# Editing a minibinder against a fungal cysteine cluster protein

Our target was the CxC1-like cysteine cluster associated with KDZ transposases domain-containing protein from Hydnum rufescens UP504, possibly just one domain of it.

Here is the target sequence: MKDKQSQHALHKLAQADRWNREVLPSLIRPYMKVTRGRFSDLSAEEPHSPAVCRCGAPRPLRVLCVSMERLEEVVLMVCPCRLAAIQLVKCSFFPCAPLFPTLAVSLDMLEFVASLFLHMAPNERAWAATLVEYLKARGYEFATGDSFRRHFVNALVALSGACLVGQGRDYSNCAG

And here is the starting minibinder, 63 residues long: MTKEERAAFRARFRKIFKESFDKFIEEIRAEGEEVPDSEYRHLFRIFYMMAEGYLNQEEAEEN

Predicted starting complex, target first:
């Protein structure tokens, strides 16, 4: 194995470990606060925006925010001190990728779908296809509709598997 | 990276995710805050989806 490939793998490993130990835990309490006080999380209740960044190097990130009734593209100013994931969770959207998401889904919709699939056989493909058609009929177009469907379906399939893993079993037992 | 190295990376990642997640939930409970079992299951599902998203994004960017 080449030395360059080994350093790349070590960097990927270190980033993944930081994600699991630092970034994900930092999202749990904000998420709990939002889900417990969802109706009080309206943007009109915080007219002041604090200074977004003190690092001097913020960069714009375009995120497609998907809900039951609309698509909205937002531009977030992201820096090491103000992660996109935290900004999205505070706006009641869950990022579909942790560091530089391009897609986020409404917490209300995510919670509804997760609850629905406890009471009927899960059908992630039908839900995603229905949502795409529903929003299209309301005048919204998915620029990457196939990409959204794949990401959303994959997330919902992973959610079904997480029920088994959450009982203390490892991933090798989850699907066979 | 080989297919088997990728699978090992993903398995390790998921194991650390679960251990870290459960540890933080225990810390919240130790502080006296209730996290009912139904909320625990919901939190786990959501954050597991985020962890899967991380793995899928990393794989796509790699190759």

Every structure and binding outcome I describe was computed, and none was measured.

Let's begin with the site. The binder's first helix lay along the target's helical stretch from Leu13 to Met32. Its second helix met a largely hydrophobic target surface that included Trp19, Leu24, Leu27, Tyr31 and Phe94. Around the connecting loop, acidic binder residues faced target Arg29 and Arg36.

Each candidate was made from the best design so far, the incumbent, and compared with it.

## E31D

Predicted affinity after E31D stood level with that of the starting design. Binder Glu31 had formed a salt bridge with target Arg29, and aspartate kept it despite being one carbon shorter. Either acid apparently had enough reach. A tie did not displace the incumbent, so the edit was dropped.

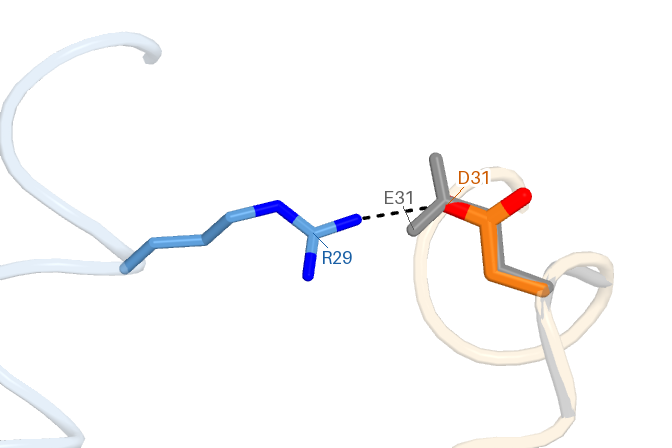
E31D beside target Arg29, with the old binder laid onto the new pose, the old side chain gray, the new one orange and the target blue. In every panel, a dashed line is a polar contact in that particular model; only those that persist from model to model count as bonds in the text.

## I28D

With I28D introduced, the binder's computed affinity held steady. Binder Ile28 had rested against target Arg29 and Met32, whereas aspartate formed a salt bridge with Arg29. The pose shifted, and the binder's loop lost a backbone hydrogen bond to target Arg36. Gains and losses may have cancelled, and the incumbent stayed.

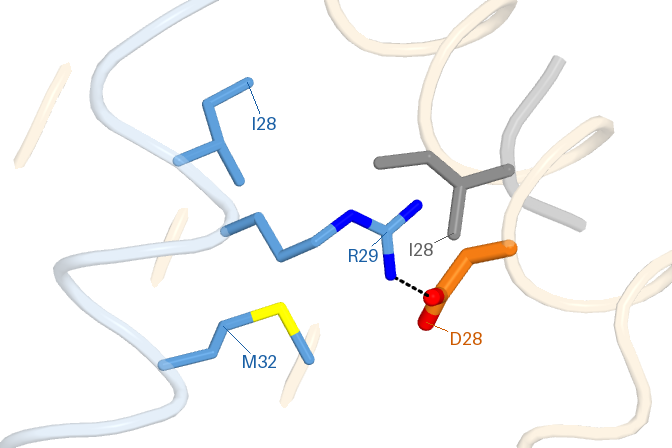
I28D with target Ile28, Arg29 and Met32.

## I25V, F47I and Y48M

Under I25V, F47I and Y48M, predicted affinity went down. Binder Phe47, on the second helix, had spanned target Leu24, Leu27, Ile28 and Tyr31, while isoleucine reached only the leucines. Binder Met48 only grazed target Ala162, where tyrosine had packed, and binder Val25 lost a marginal contact with target Ile28. Thinner packing was a plausible cause, and none of these edits was kept.

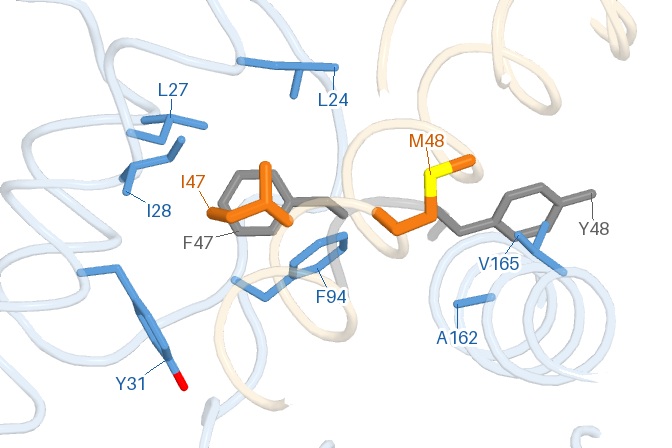
F47I and Y48M with target Leu24, Leu27, Ile28, Tyr31 and Ala162.

## H42I

The binder bearing H42I performed like the incumbent in the predictions. Binder His42 had hydrogen-bonded to target Tyr31 and lain against both it and Glu111. Isoleucine hardly reached either, which suggests those contacts contributed little on balance. The incumbent remained.

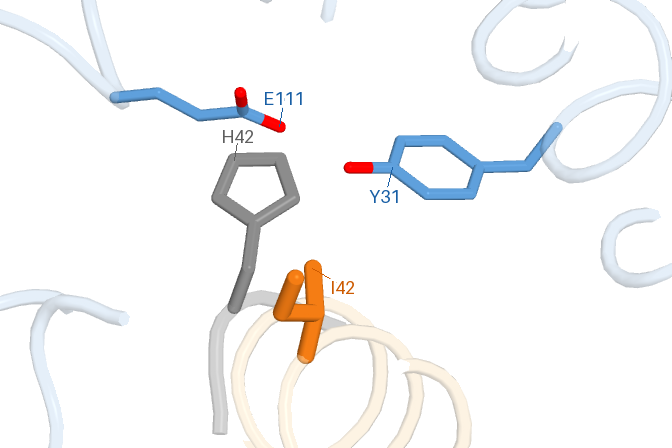
H42I with target Tyr31 and Glu111.

## E31Y, I46M and E52I

With E31Y, I46M and E52I, the predicted interaction was severely undermined. In the incumbent, binder Glu31 paired with target Arg29, binder Ile46 touched target Tyr31 and Phe94, and binder Glu52 touched target Ala158. Tyrosine could not supply the charge for that salt bridge, but this candidate had no reliable pose, so the cause stayed open. It was set aside.

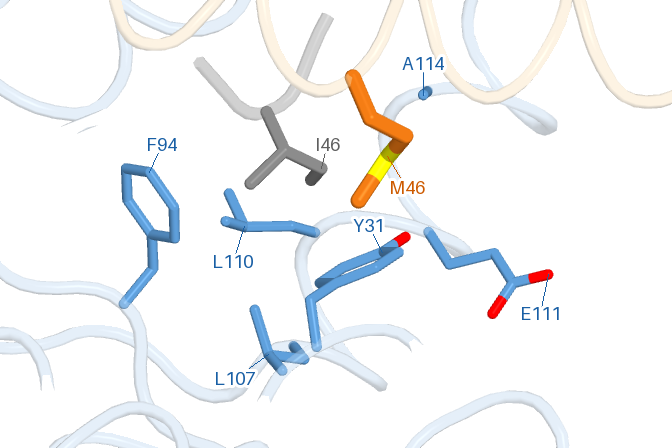
I46M with target Tyr31, Phe94, Leu110 and Glu111.

## F9H, R45W and Y48V

Expected affinity after F9H, R45W and Y48V was about level with the incumbent's. Binder Arg45 had touched target Cys163, and tryptophan extended that contact to target Leu118, Leu159 and Cys174. Binder His9, however, largely lost phenylalanine's packing against target Leu13 and Ala16, while binder Val48 still reached target Ala162. One helix may have gained what the other lost. Nothing was carried forward.

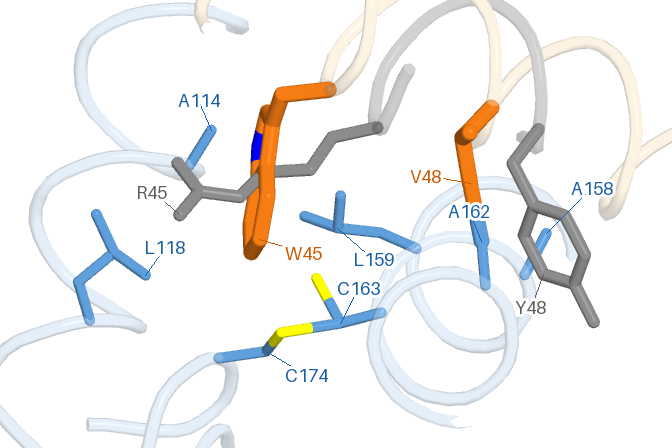
R45W and Y48V with target Leu118, Leu159, Ala162, Cys163 and Cys174.

## I28W, Y54E and E58T

With I28W, Y54E and E58T introduced, predicted affinity fell steeply. The binder could not be placed with confidence, leaving us only the old contacts. Binder Tyr54 had nestled among target Ala16, Trp19 and Pro98, a nonpolar setting likely to disfavor glutamate. Binder Glu58 had paired with target Lys12 through a charge that threonine lacks, and tryptophan added bulk where binder Ile28 had met target Arg29 and Met32. Any of these could have mattered, and the incumbent stayed.

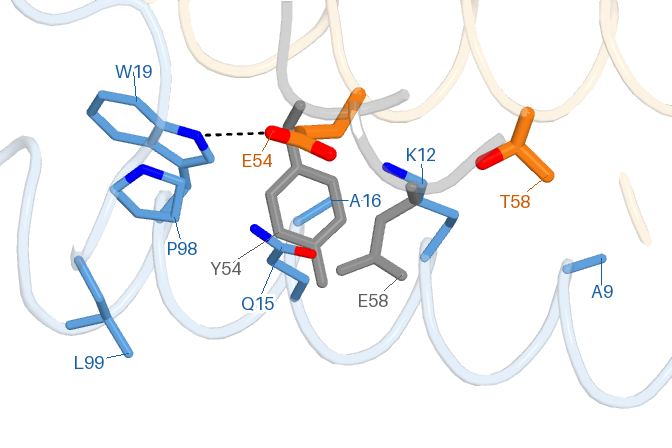
Y54E and E58T with target Lys12, Ala16, Trp19 and Pro98.

## E5S, F13Y and L43K

Under E5S, F13Y and L43K, computed affinity went down sharply, again without a trustworthy pose. Binder Glu5 had made no lasting contact, but binder Phe13 had lain against target Ala16, Trp19 and Asn20, and binder Leu43 against target Tyr31 and Met32. Burying lysine's charge there could have been costly, as could accommodating tyrosine's hydroxyl. The edits were discarded.

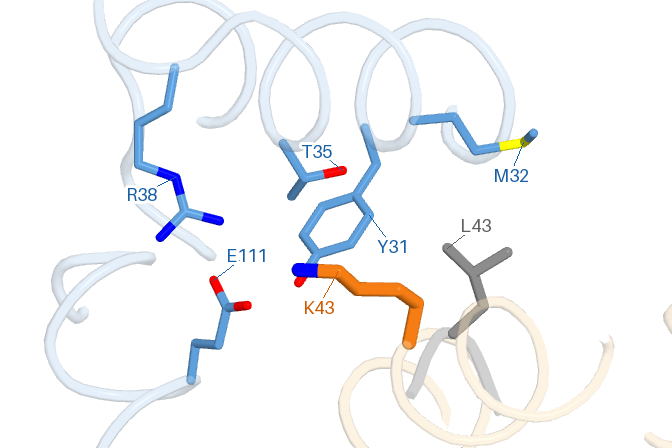
L43K, laid onto the earlier design's pose, with target Tyr31, Met32, Thr35 and Arg38.

## I16A, E34G and F47W

The binder bearing I16A, E34G and F47W was predicted to underperform the incumbent. Binder Trp47 kept phenylalanine's partners and added a hydrogen bond to the backbone of target Leu24. But binder Ala16 gave up most of the packing against target Asn20 and Arg21, and binder Gly34 lost the backbone hydrogen bond to target Arg36. The salt bridge from binder Arg12 to target Asp17 also disappeared. Those losses may have outweighed anything the larger ring offered, and the candidate was dropped.

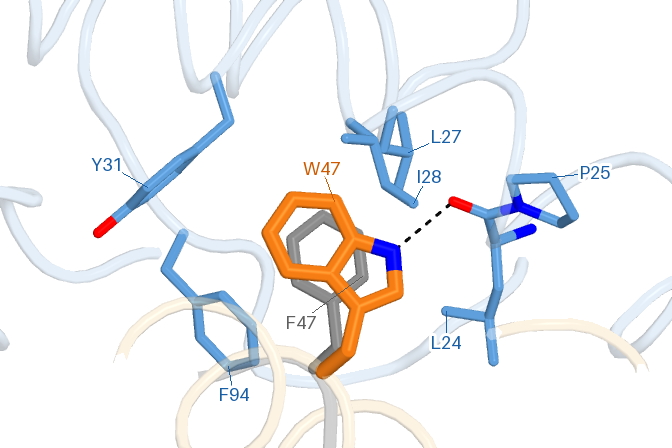
F47W with target Leu24, Leu27, Ile28 and Tyr31.

## E31R, R45L and Y54R

Due to E31R, R45L and Y54R, the modelled interaction was greatly weakened. Binder Arg31 put a positive charge beside target Arg29, replacing a salt bridge with likely repulsion. Binder Arg54 still touched target Trp19 and Pro98, but lost tyrosine's packing and hydrogen bond at target Ala16. Binder Leu45 added contacts with target Leu159 and Ala162, apparently too little to compensate. The starting design remained the incumbent.

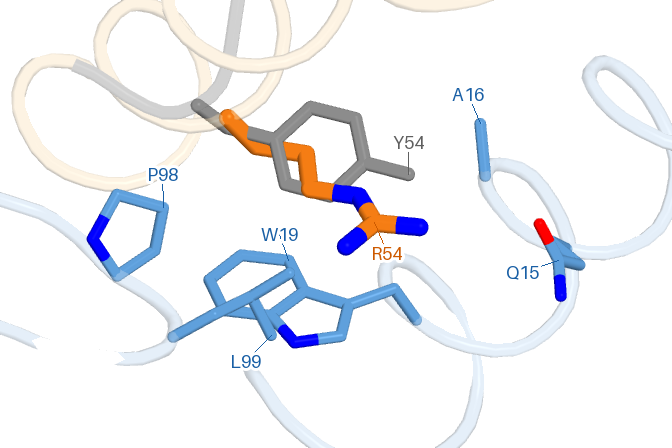
Y54R with target Ala16, Trp19, Pro98 and Leu99.

## F24K

Predicted affinity after F24K stood above that of the incumbent. Binder Phe24, on the first helix, had rested on target Pro25 and Ile28. Lysine kept both contacts, as its long hydrocarbon stem allows, although its charge came close to target Arg29. Elsewhere, binder Met49 picked up target Ala158 and binder Gln57 picked up target Ala97, while other contacts lapsed. The gain belonged to this single edit, but the contacts did not clearly explain it. This candidate became the incumbent.

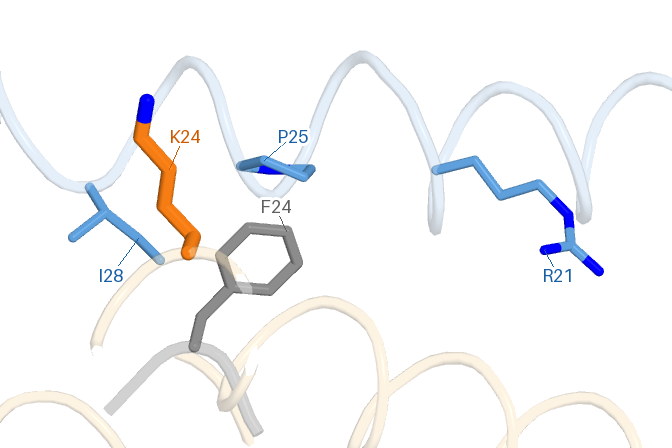
F24K with target Arg21, Pro25 and Ile28.

## R12K, F13T and A51S

With R12K, F13T and A51S introduced, computed affinity rose. Binder Ala51 had made no steady contact, whereas serine hydrogen-bonded to target Asn20. Binder Thr13 also touched that asparagine, giving up phenylalanine's contacts with target Ala16 and Trp19. Binder Lys12 left the interface, losing arginine's salt bridge to target Asp17 but also its closeness to the like charge of target Arg21. More polar surroundings for the asparagine, or less repulsion, may have helped. All three edits were carried forward.

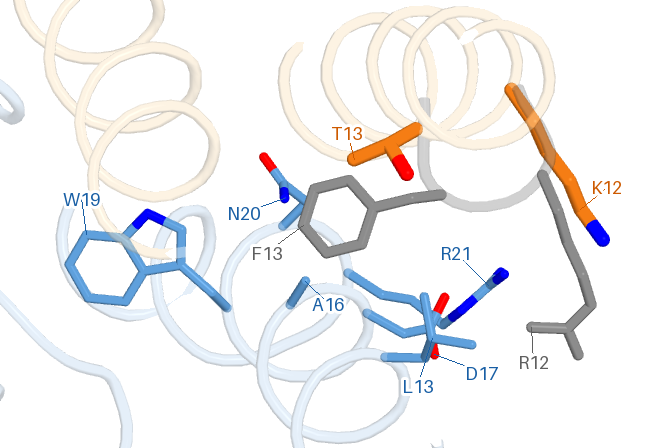
F13T and R12K with target Ala16, Asp17, Trp19, Asn20 and Arg21.

## M50G, S51F and N56V

Under M50G, S51F and N56V, expected affinity went down. Binder Met50 had packed against target Phe94 and Leu110, and glycine, having no side chain, kept almost none of that. Binder Phe51 touched target Trp19 and Asn20 but could not make serine's hydrogen bond. Binder position 56 simply traded target Val157 for Ala158. The lost packing and hydrogen bond were the likelier causes, and the incumbent stayed.

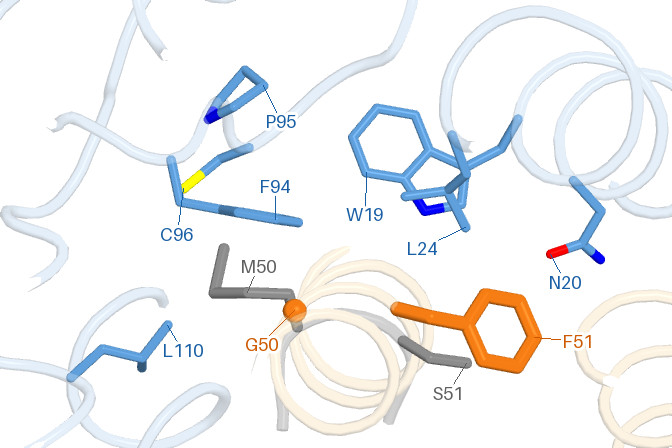
M50G and S51F with target Trp19, Asn20, Phe94 and Leu110.

## M1D, E31S and Y54W

The binder bearing M1D, E31S and Y54W underperformed the incumbent in the predictions. Binder position 1 made no steady contact in either form. Binder Ser31 replaced the salt bridge to target Arg29 with a hydrogen bond, probably a weaker link. Binder Trp54 kept most of tyrosine's neighbors but lost target Ala97. Either change could have contributed, and none of the edits was kept.

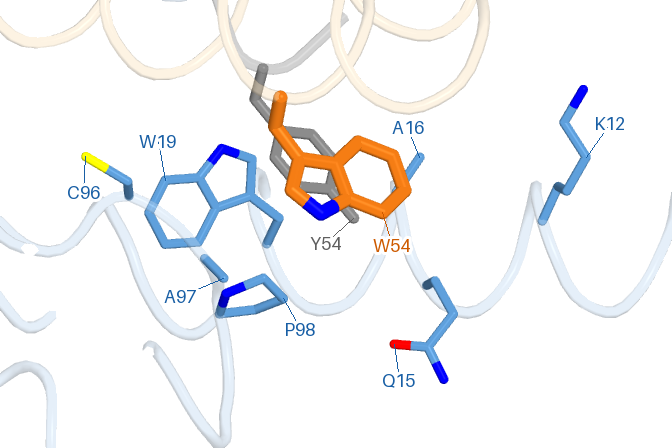
Y54W with target Gln15, Ala16, Trp19, Ala97 and Pro98.

## T13Q, E34D and E58L

Due to T13Q, E34D and E58L, the predicted interaction was reinforced. Where binder Thr13 had only rested against target Asn20, the longer glutamine hydrogen-bonded to target Asp17 and Asn20 and touched Ala16. Binder Leu58 gave up glutamate's salt bridge to target Lys12, but still packed there, made a backbone hydrogen bond to it and reached target Ala16. Binder Asp34 preserved the loop's backbone hydrogen bond to target Arg36. Positions 13 and 58 of the binder thus seemed the likelier contributors, though neither edit was tested alone. This candidate became the incumbent.

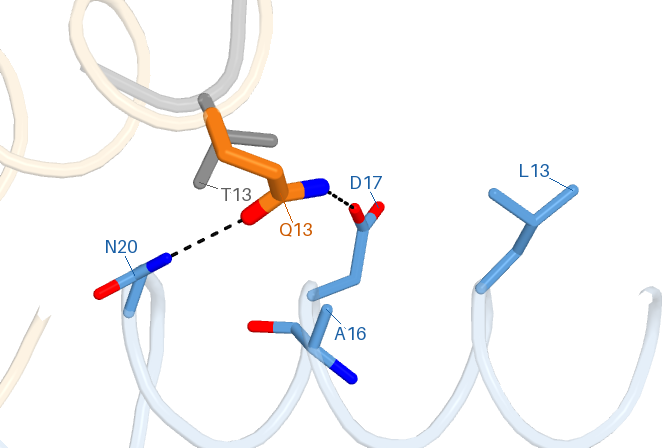
T13Q with target Leu13, Ala16, Asp17 and Asn20.

## F47I, G53I and N56L

Computed affinity after F47I, G53I and N56L stood far below the incumbent's. Binder Phe47 had bridged target Leu24, Leu27, Ile28, Tyr31 and Phe94, and isoleucine retained only Leu24. Binder Ile53 added packing against target Cys96 and Ala155, and binder Leu56 against target Asn154 and Val157. As in the earlier F47I candidate, the missing ring was a likely cause, although the added bulk may also have disturbed the fit. The incumbent stayed.

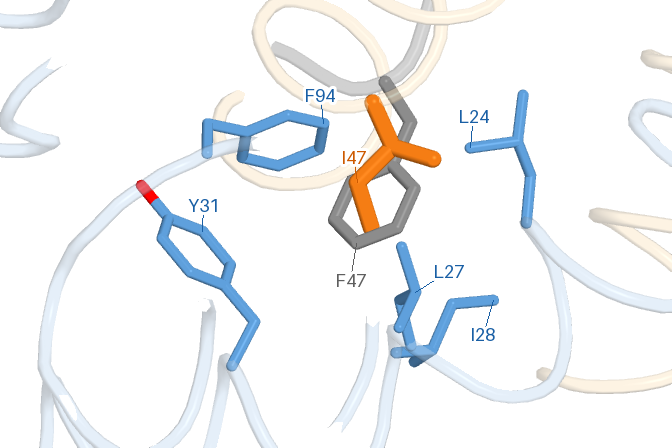
F47I with target Leu24, Leu27, Ile28, Tyr31 and Phe94.

## R12K, F13Q, F24K, E34D, A51S and E58L together

The best design overall differed from the start by these edits. It ranked far above the start in predicted binding, and its interface was modelled with confidence.

Here is its sequence: MTKEERAAFRAKQRKIFKESFDKKIEEIRAEGEDVPDSEYRHLFRIFYMMSEGYLNQLEAEEN

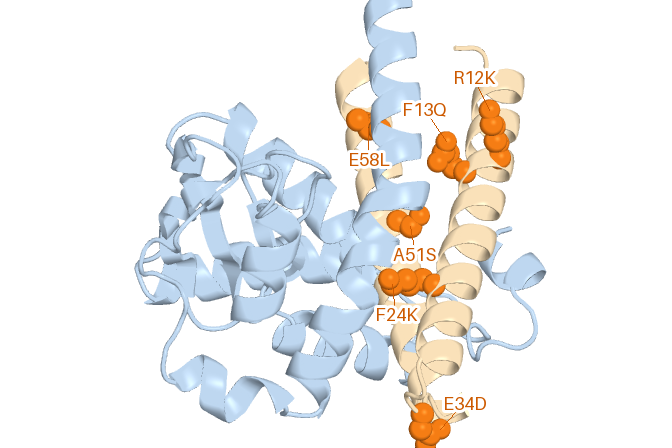
The whole final complex, with the target pale blue, the binder pale orange and the side chains that differ from the start as orange spheres.

So what did this target want from a binder? The predictions favored a hydrophobic face on the second helix, with binder Leu43, Ile46, Phe47 and Met50 covering the target surface around Leu24, Tyr31, Phe94 and Leu110, and binder Tyr54 beside target Trp19 and Pro98. Every candidate that altered one of these fared worse, including those with tryptophan at 47 or 54, though always alongside other edits.

Near target Asp17 and Asn20, the predictions favored hydrogen-bonding side chains, namely glutamine at binder position 13 and serine at 51, together with leucine at 58 against target Lys12 and Ala16. They preferred lysine to phenylalanine at binder position 24, and accepted either acid at 31, facing target Arg29. Binder positions 28 and 42 each tolerated a change of chemistry.

As far as combined edits let us judge, the things to avoid were shrinking the hydrophobic core, placing charge within it, and removing or reversing the negative charge at binder position 31.